# Varying a helical minibinder against a bacterial STAS domain protein

The starting design is a 70-residue, three-helix minibinder that lies against a mostly helical surface of a bacterial STAS domain-containing protein.

Target sequence: MTMEFATEIVGEKGYIRVNGDLDSEASGEALRKAFNEIFDKGKRTVVLDLSGVQIINSYGIGKVLMCYKRLKAENGVLMVKPLQGFVKEAFELLMLDKLIQIAG

Starting design: STRPLFEFLESSSFSGTPAERTFFGLFDLALDGLQAVRENGSLGRAEKRAETRKIQEAHLARVLALIESQ

Folding the sequences together gives this model.
């Protein structure tokens, strides 16, 4: 069991909690599907909890960016929390910590 | 300045254009470097921070050069 996605809707917010690495095509697609479950239910404030992620690469970052852009296109917001360890360094390479809201 | 990076990110469809593929390839290369630094038991904490900063700076320069060439 290398990858788990938990989704929850609380009021106007959707939550996605990821446990496992976001470093493959399959993991990126799983993130996209989890996002779509929330987005298709009309929620436009989404919190992505990456605290259970140790490794991320272009597959994962690409999907995070797509989630960001889809929400922005509908005047929504993506928040990411918490950024630590390697994931924080990965976000900083693209300065995503300056572009995407960091929940704290 | 980092404005060209943000403009690239905002304008990209992430549909797999040659520029996008190069962008993500550079990102993955930089991540490999960062992971090697983290796993290098010969480096102390300050040395790891310095090497990480070098990788970040080199990566940003490569990304900005890519964007400028478009």

Helix 1 and the following loop meet target L65, M66, Y68, K69 and K72 and reach across to target M95 and L99. Helix 2 runs past target S58 and over target F86, A90, L93 and L94. Helix 3 touches target L93.

Every structure and effect described here comes from a structural model, so each is a plausible prediction that no experiment has checked. Each mutant is compared with the template, the best design up to that point. Residues belong to the binder unless marked as the target's.

## Helix 2 and the neighbouring helices

Problem: What does D28K do to the starting design?

Solution: Computed binding drops sharply. D28 hydrogen-bonds to the side chain and backbone of target S58, whereas the mutant cannot be placed reliably. Lysine is longer and its side chain cannot accept hydrogen bonds, which probably accounts for the loss.

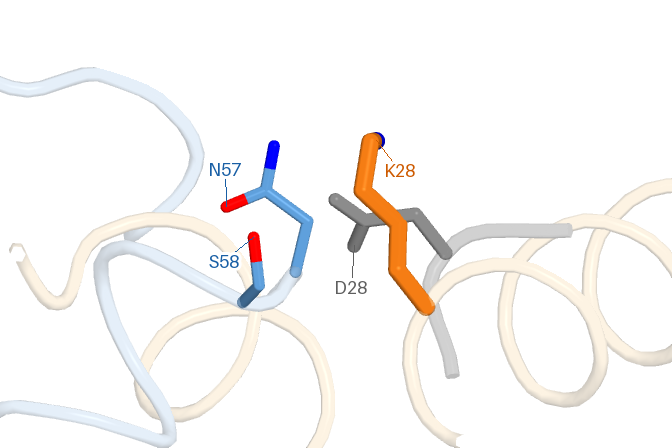
D28K laid onto the template's pose near target N57 and S58, with the old side chain gray, the new one orange and target residues blue. Only one of the repeated predictions is pictured each time, with dashes for its possible hydrogen bonds; a bond that most other predictions lack is treated as absent in the text.

Problem: How does Q35R fare?

Solution: The modelled interaction gets stronger, and this mutant becomes the template. Arginine rests on target F86, as glutamine did. Nearby, L31 gains target L94 and L34 gains target F86 and A90, though some packing elsewhere is lost. Helix 2 may be seated better.

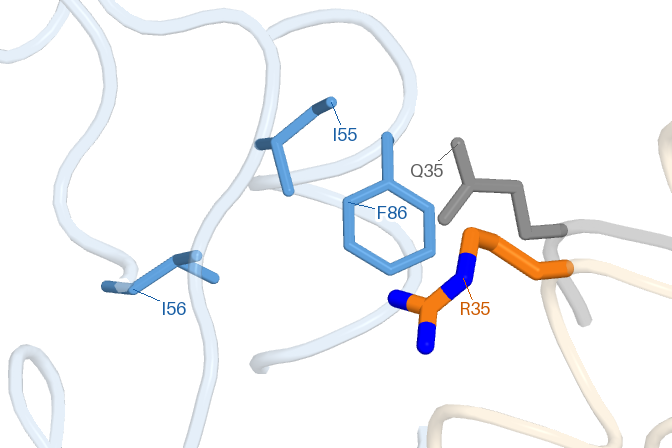
Q35R beside target I55, I56 and F86.

Problem: What follows from combining R38N and Q56L?

Solution: Computed binding goes far down. R38 had a salt bridge with target E89, and Q56 hydrogen-bonded to the backbone of target E92 and L93. Asparagine lacks the charge and leucine the polar group, but the mutant's placement is uncertain and neither mutation can be singled out.

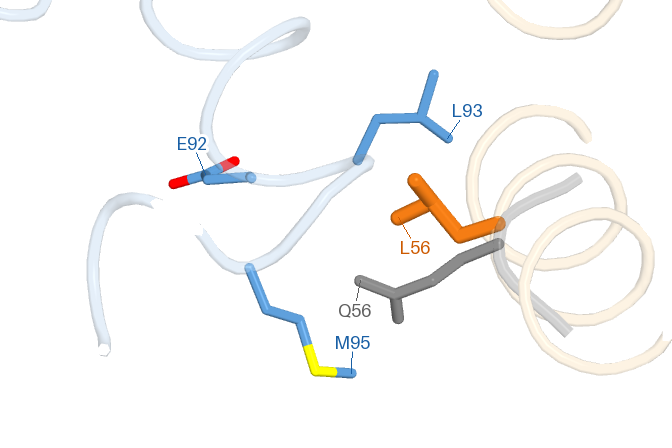
Q56L beside target E92, L93 and M95.

Problem: What is the effect of E10T, in helix 1?

Solution: The modelled interaction gets much weaker. Glutamate offered a hydrogen bond to target Y68 and a salt bridge to target K72; threonine merely leans on target Y68 and K69. Backbone hydrogen bonds to target K69 also disappear. This basic patch seems to suit a long, acidic side chain.

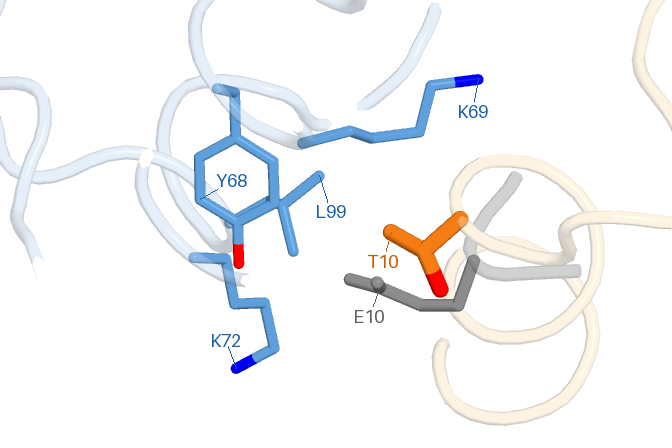
E10T among target Y68, K69, K72 and L99.

## Along the face of helix 2

Problem: How do F24I and D28E fare together?

Solution: Computed binding falls steeply, and no dependable pose emerges. F24 covered target S58, G62 and L65, next to the hydrogen bonds of D28. Losing the flat ring, lengthening the acid, or both could be responsible.

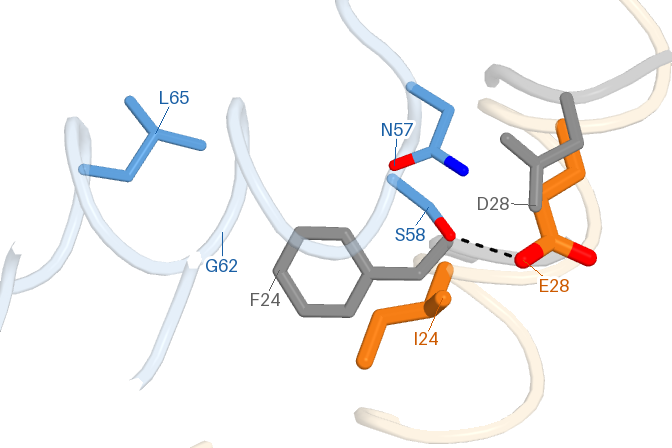
F24I and D28E near target N57, S58, G62 and L65.

Problem: What does L34Y do?

Solution: Computed binding goes down. Tyrosine keeps leucine's contacts with target F86, E89 and L93 and adds a hydrogen bond to that glutamate. However, it loses target A90, while L31 loses target N57 and F86. The ring probably disturbs more packing than the new bond repays.

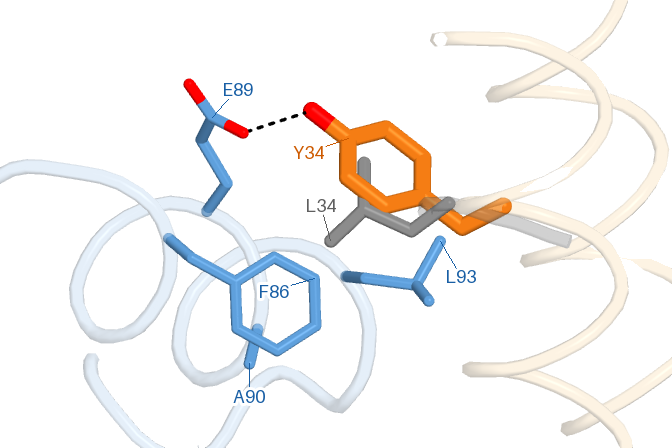
L34Y against target F86, E89, A90 and L93.

Problem: What happens with L31G?

Solution: The modelled interaction weakens greatly, with no trustworthy placement. Leucine sat among target N57, F86, A90 and L94. Glycine would leave that space empty and may also loosen the helix.

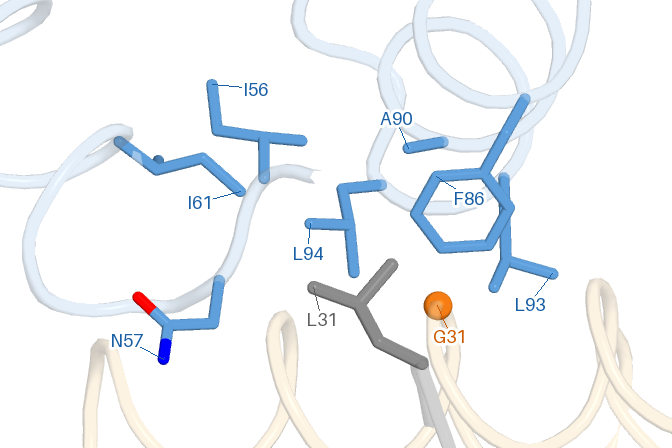
L31G laid onto the template's pose, with target residues including N57, F86, A90 and L94.

## Helix 3, helix 1 and the loop

Problem: What comes of A46E with A61E?

Solution: Computed binding is about unchanged, and the template is kept. Neither helix 3 position has lasting contact with the target, as alanine or as glutamate, which likely explains why the added charge is tolerated.

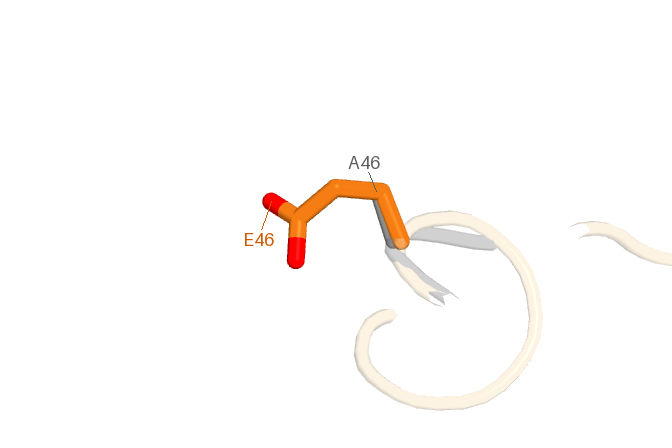
A46E, with no target residue close enough to draw.

Problem: How does a mutant carrying F6E and F14Y compare?

Solution: Its modelled interaction is weaker. F6 lay against target K98 and L99, and glutamate makes no steady contact there. Y14 retains the old ring's contacts with target L65, M66 and K69. F6E is thus the likelier cause, though it is not tested alone.

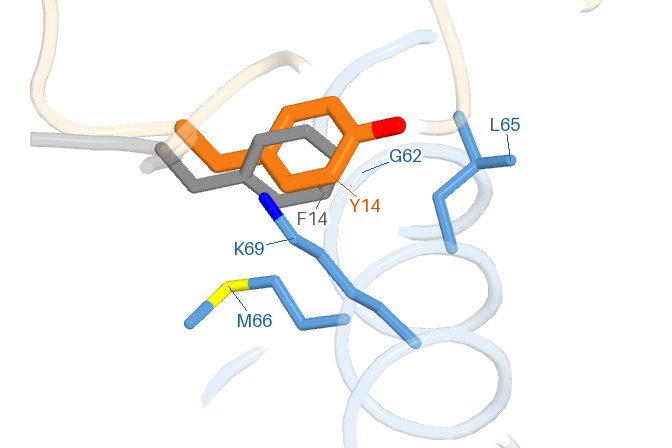
F14Y beside target G62, L65, M66 and K69.

Problem: What does L9D do?

Solution: Computed binding drops a long way, and the pose becomes uncertain. L9 made a backbone hydrogen bond to target K69, which aspartate could also make, so that contact does not explain the result. A charge near target L65, L96 and L99 may be costly to bury.

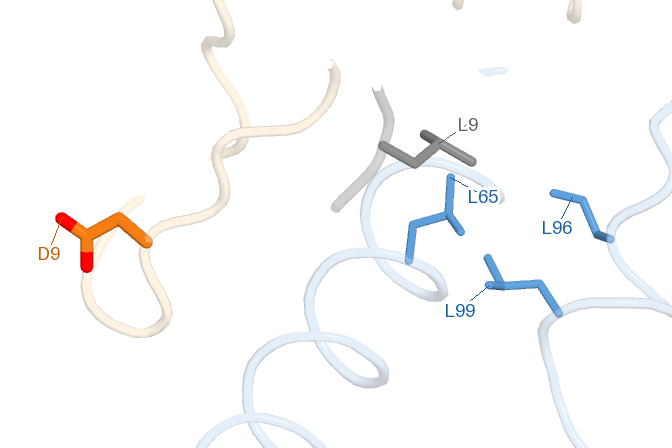
L9D laid onto the template's pose near target L65, L96 and L99.

Problem: What results from pairing E10D with R38L, in helix 2?

Solution: The modelled interaction gets weaker. D10 keeps the salt bridge with target K72 but loses the hydrogen bonds to target Y68 and K69, and F14 slips off target L65 and M66. L38 still touches target F86 and E89, without a salt bridge. Either mutation could contribute.

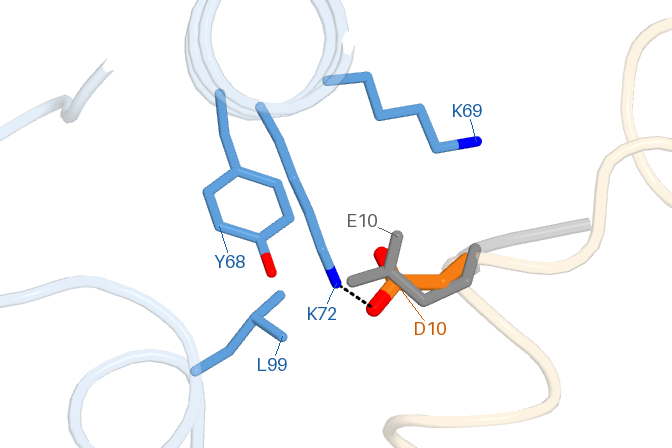
E10D among target Y68, K69, K72 and L99.

## The middle of helix 2 and its surroundings

Problem: How does A30I fare?

Solution: Computed binding goes down sharply. Alanine only grazed target L93 and L94; isoleucine presses on target L93, while L31 loses target L94. These small shifts hardly explain so large a drop, though crowding by the branched side chain is possible.

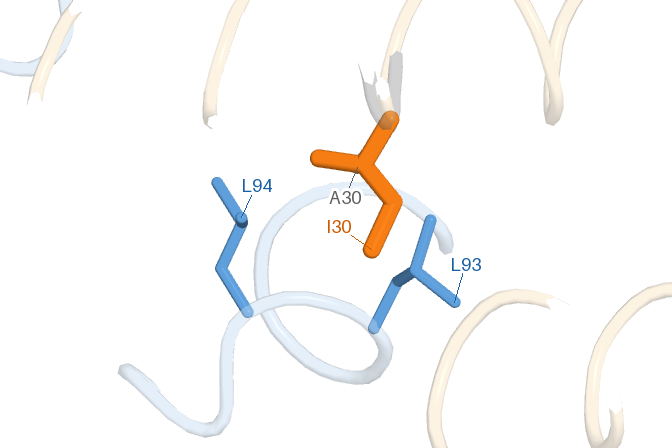
A30I next to target L93 and L94.

Problem: What is the effect of D28S?

Solution: The modelled interaction becomes far weaker. The hydrogen bonds to target S58 vanish, serine finds no stable partner, and the binder sits differently. Together with the lysine and glutamate mutants, this suggests the site needs both aspartate's carboxylate and its reach.

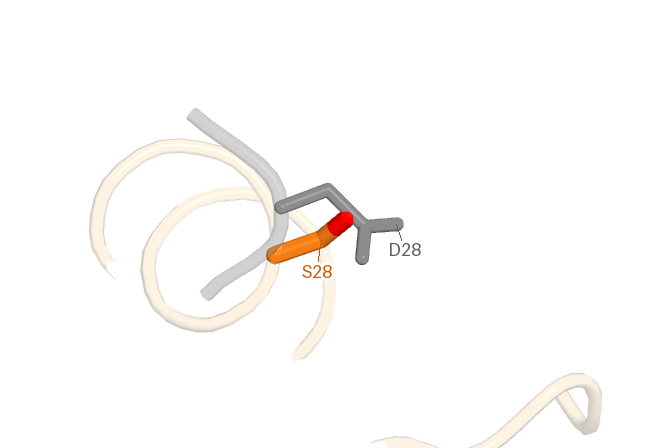
D28S, with the old binder laid onto the new pose and no target residue close enough to draw.

Problem: What happens with F27W?

Solution: Computed binding falls heavily. In the template, phenylalanine touches target I61 and L94. Tryptophan adds target I56, N57, S58, A90 and L93, with a hydrogen bond to the backbone of target A90. Yet L31 and L34 both lose packing, so the larger ring may displace its neighbours.

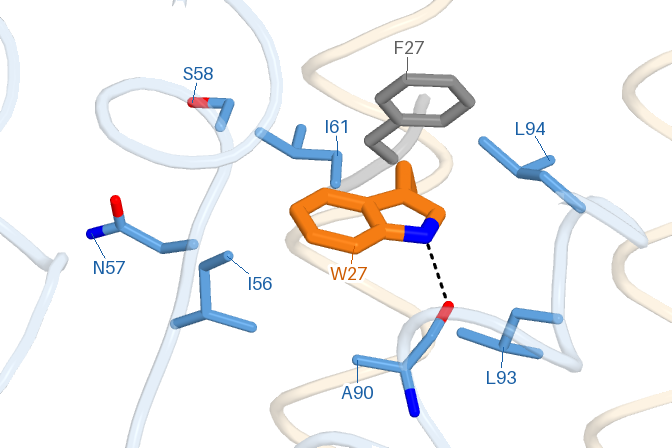
F27W among target residues including S58, I61, A90 and L94.

Problem: What do S12L and F27V do together?

Solution: Computed binding goes up, and both mutations join Q35R in the template. L12 lies against target K69, where serine made a backbone hydrogen bond. V27 keeps target I61 and L94 and adds target S58, while L9 trades its bond to target K69 for contact with target L99. A smaller residue at 27 may fit better, or the loop's new packing may help; the effects are not separated.

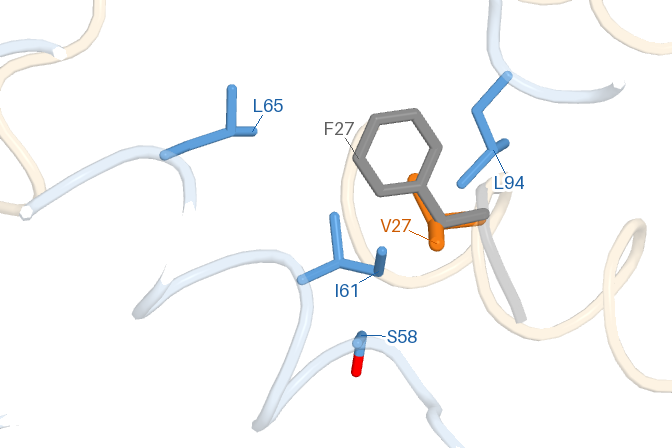
F27V against target S58, I61, L65 and L94.

Problem: How does L31S combined with L34F compare?

Solution: The modelled interaction is much weaker. Serine gives up leucine's packing against target N57, A90 and L94 and only brushes the surface. F34 keeps target F86, E89 and L93 but, like tyrosine, loses target A90. Both changes echo earlier losses, so both may matter.

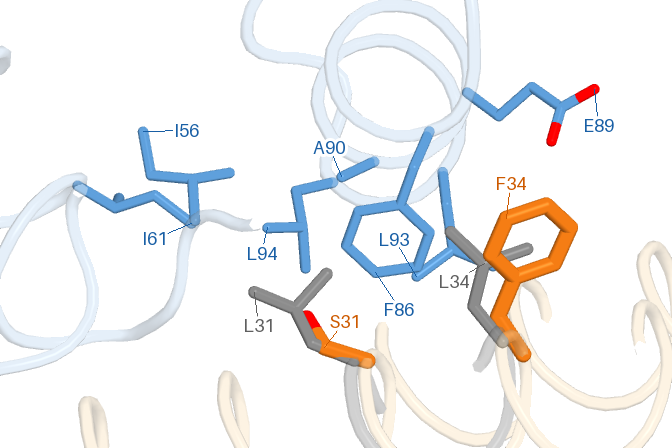
L31S and L34F near target residues including F86, E89, A90, L93 and L94.

Problem: What comes of L9A with L31F?

Solution: Computed binding declines. Alanine scarcely reaches target L99, which L9 rested on. F31 keeps leucine's partners and adds target I56, I61 and F86, while V27 loses target I61. A gap at 9 or crowding at 31 could explain the result.

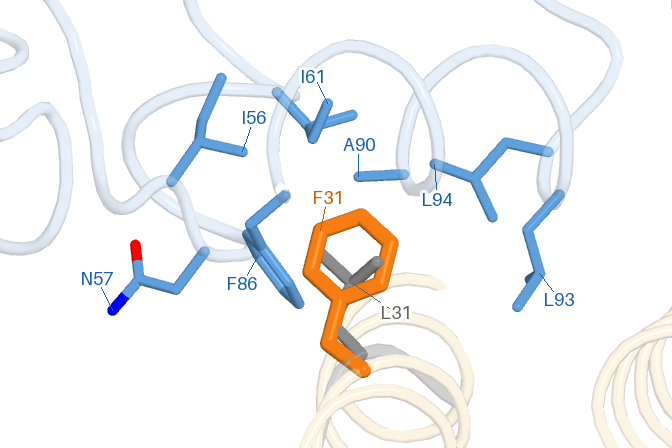
L31F among target residues including I56, N57, I61, F86 and A90.

Problem: What does R38W do?

Solution: The modelled interaction holds roughly steady, and the template keeps arginine. Tryptophan loses the salt bridge with target E89 but still covers target F86 and E89 and adds target G85. Broader packing may make up for the missing charge.

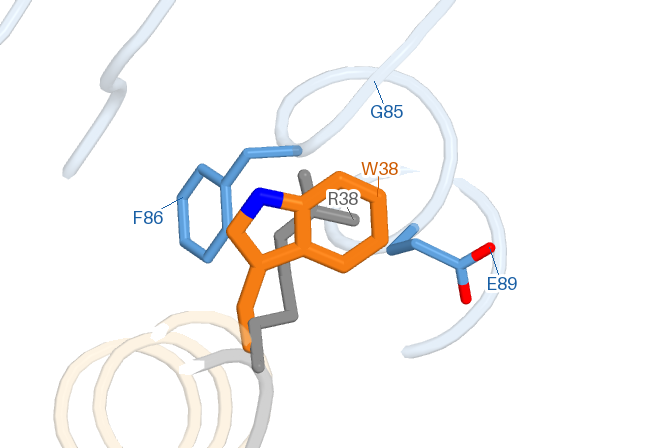
R38W beside target G85, F86 and E89.

## The whole interface

The best design of the series carries S12L, F27V and Q35R. Its computed binding is far stronger than that of the start, and its interface is predicted with confidence.

Final design: STRPLFEFLESLSFSGTPAERTFFGLVDLALDGLRAVRENGSLGRAEKRAETRKIQEAHLARVLALIESQ

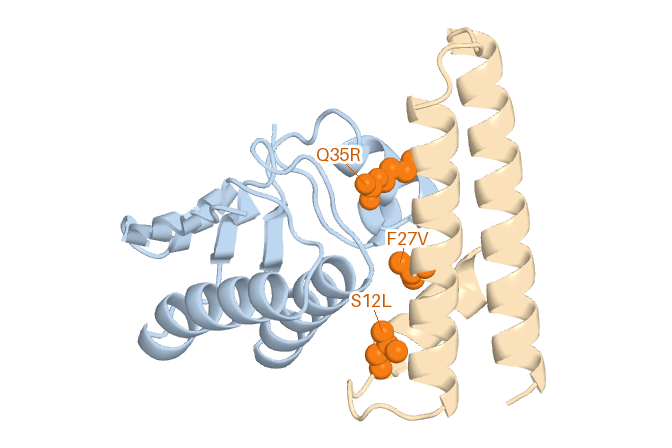
The final complex, with the target pale blue, the binder pale orange and side chains that differ from the start as orange spheres.

The predictions favor a hydrophobic face flanked by polar anchors: aspartate at 28 for target S58, and glutamate at 10 for target Y68 and K72. Leucines at 31 and 34 suit the surface around target F86, A90, L93 and L94, with a small alanine at 30 and arginine at 35 against target F86. Valine at 27 and leucine at 12 are favored as a pair, and position 38 accepts arginine or tryptophan. L9 appears worth keeping, as do F6, F24 and Q56, although the evidence for those three comes only from double mutants.

The predictions disfavor shortening or replacing the acidic anchors, putting an acid at 9, hollowing out 31, and adding bulk at 27, 30 or 34. In the middle of helix 2, a larger side chain can gain contacts of its own and still lower computed binding, apparently at its neighbours' expense.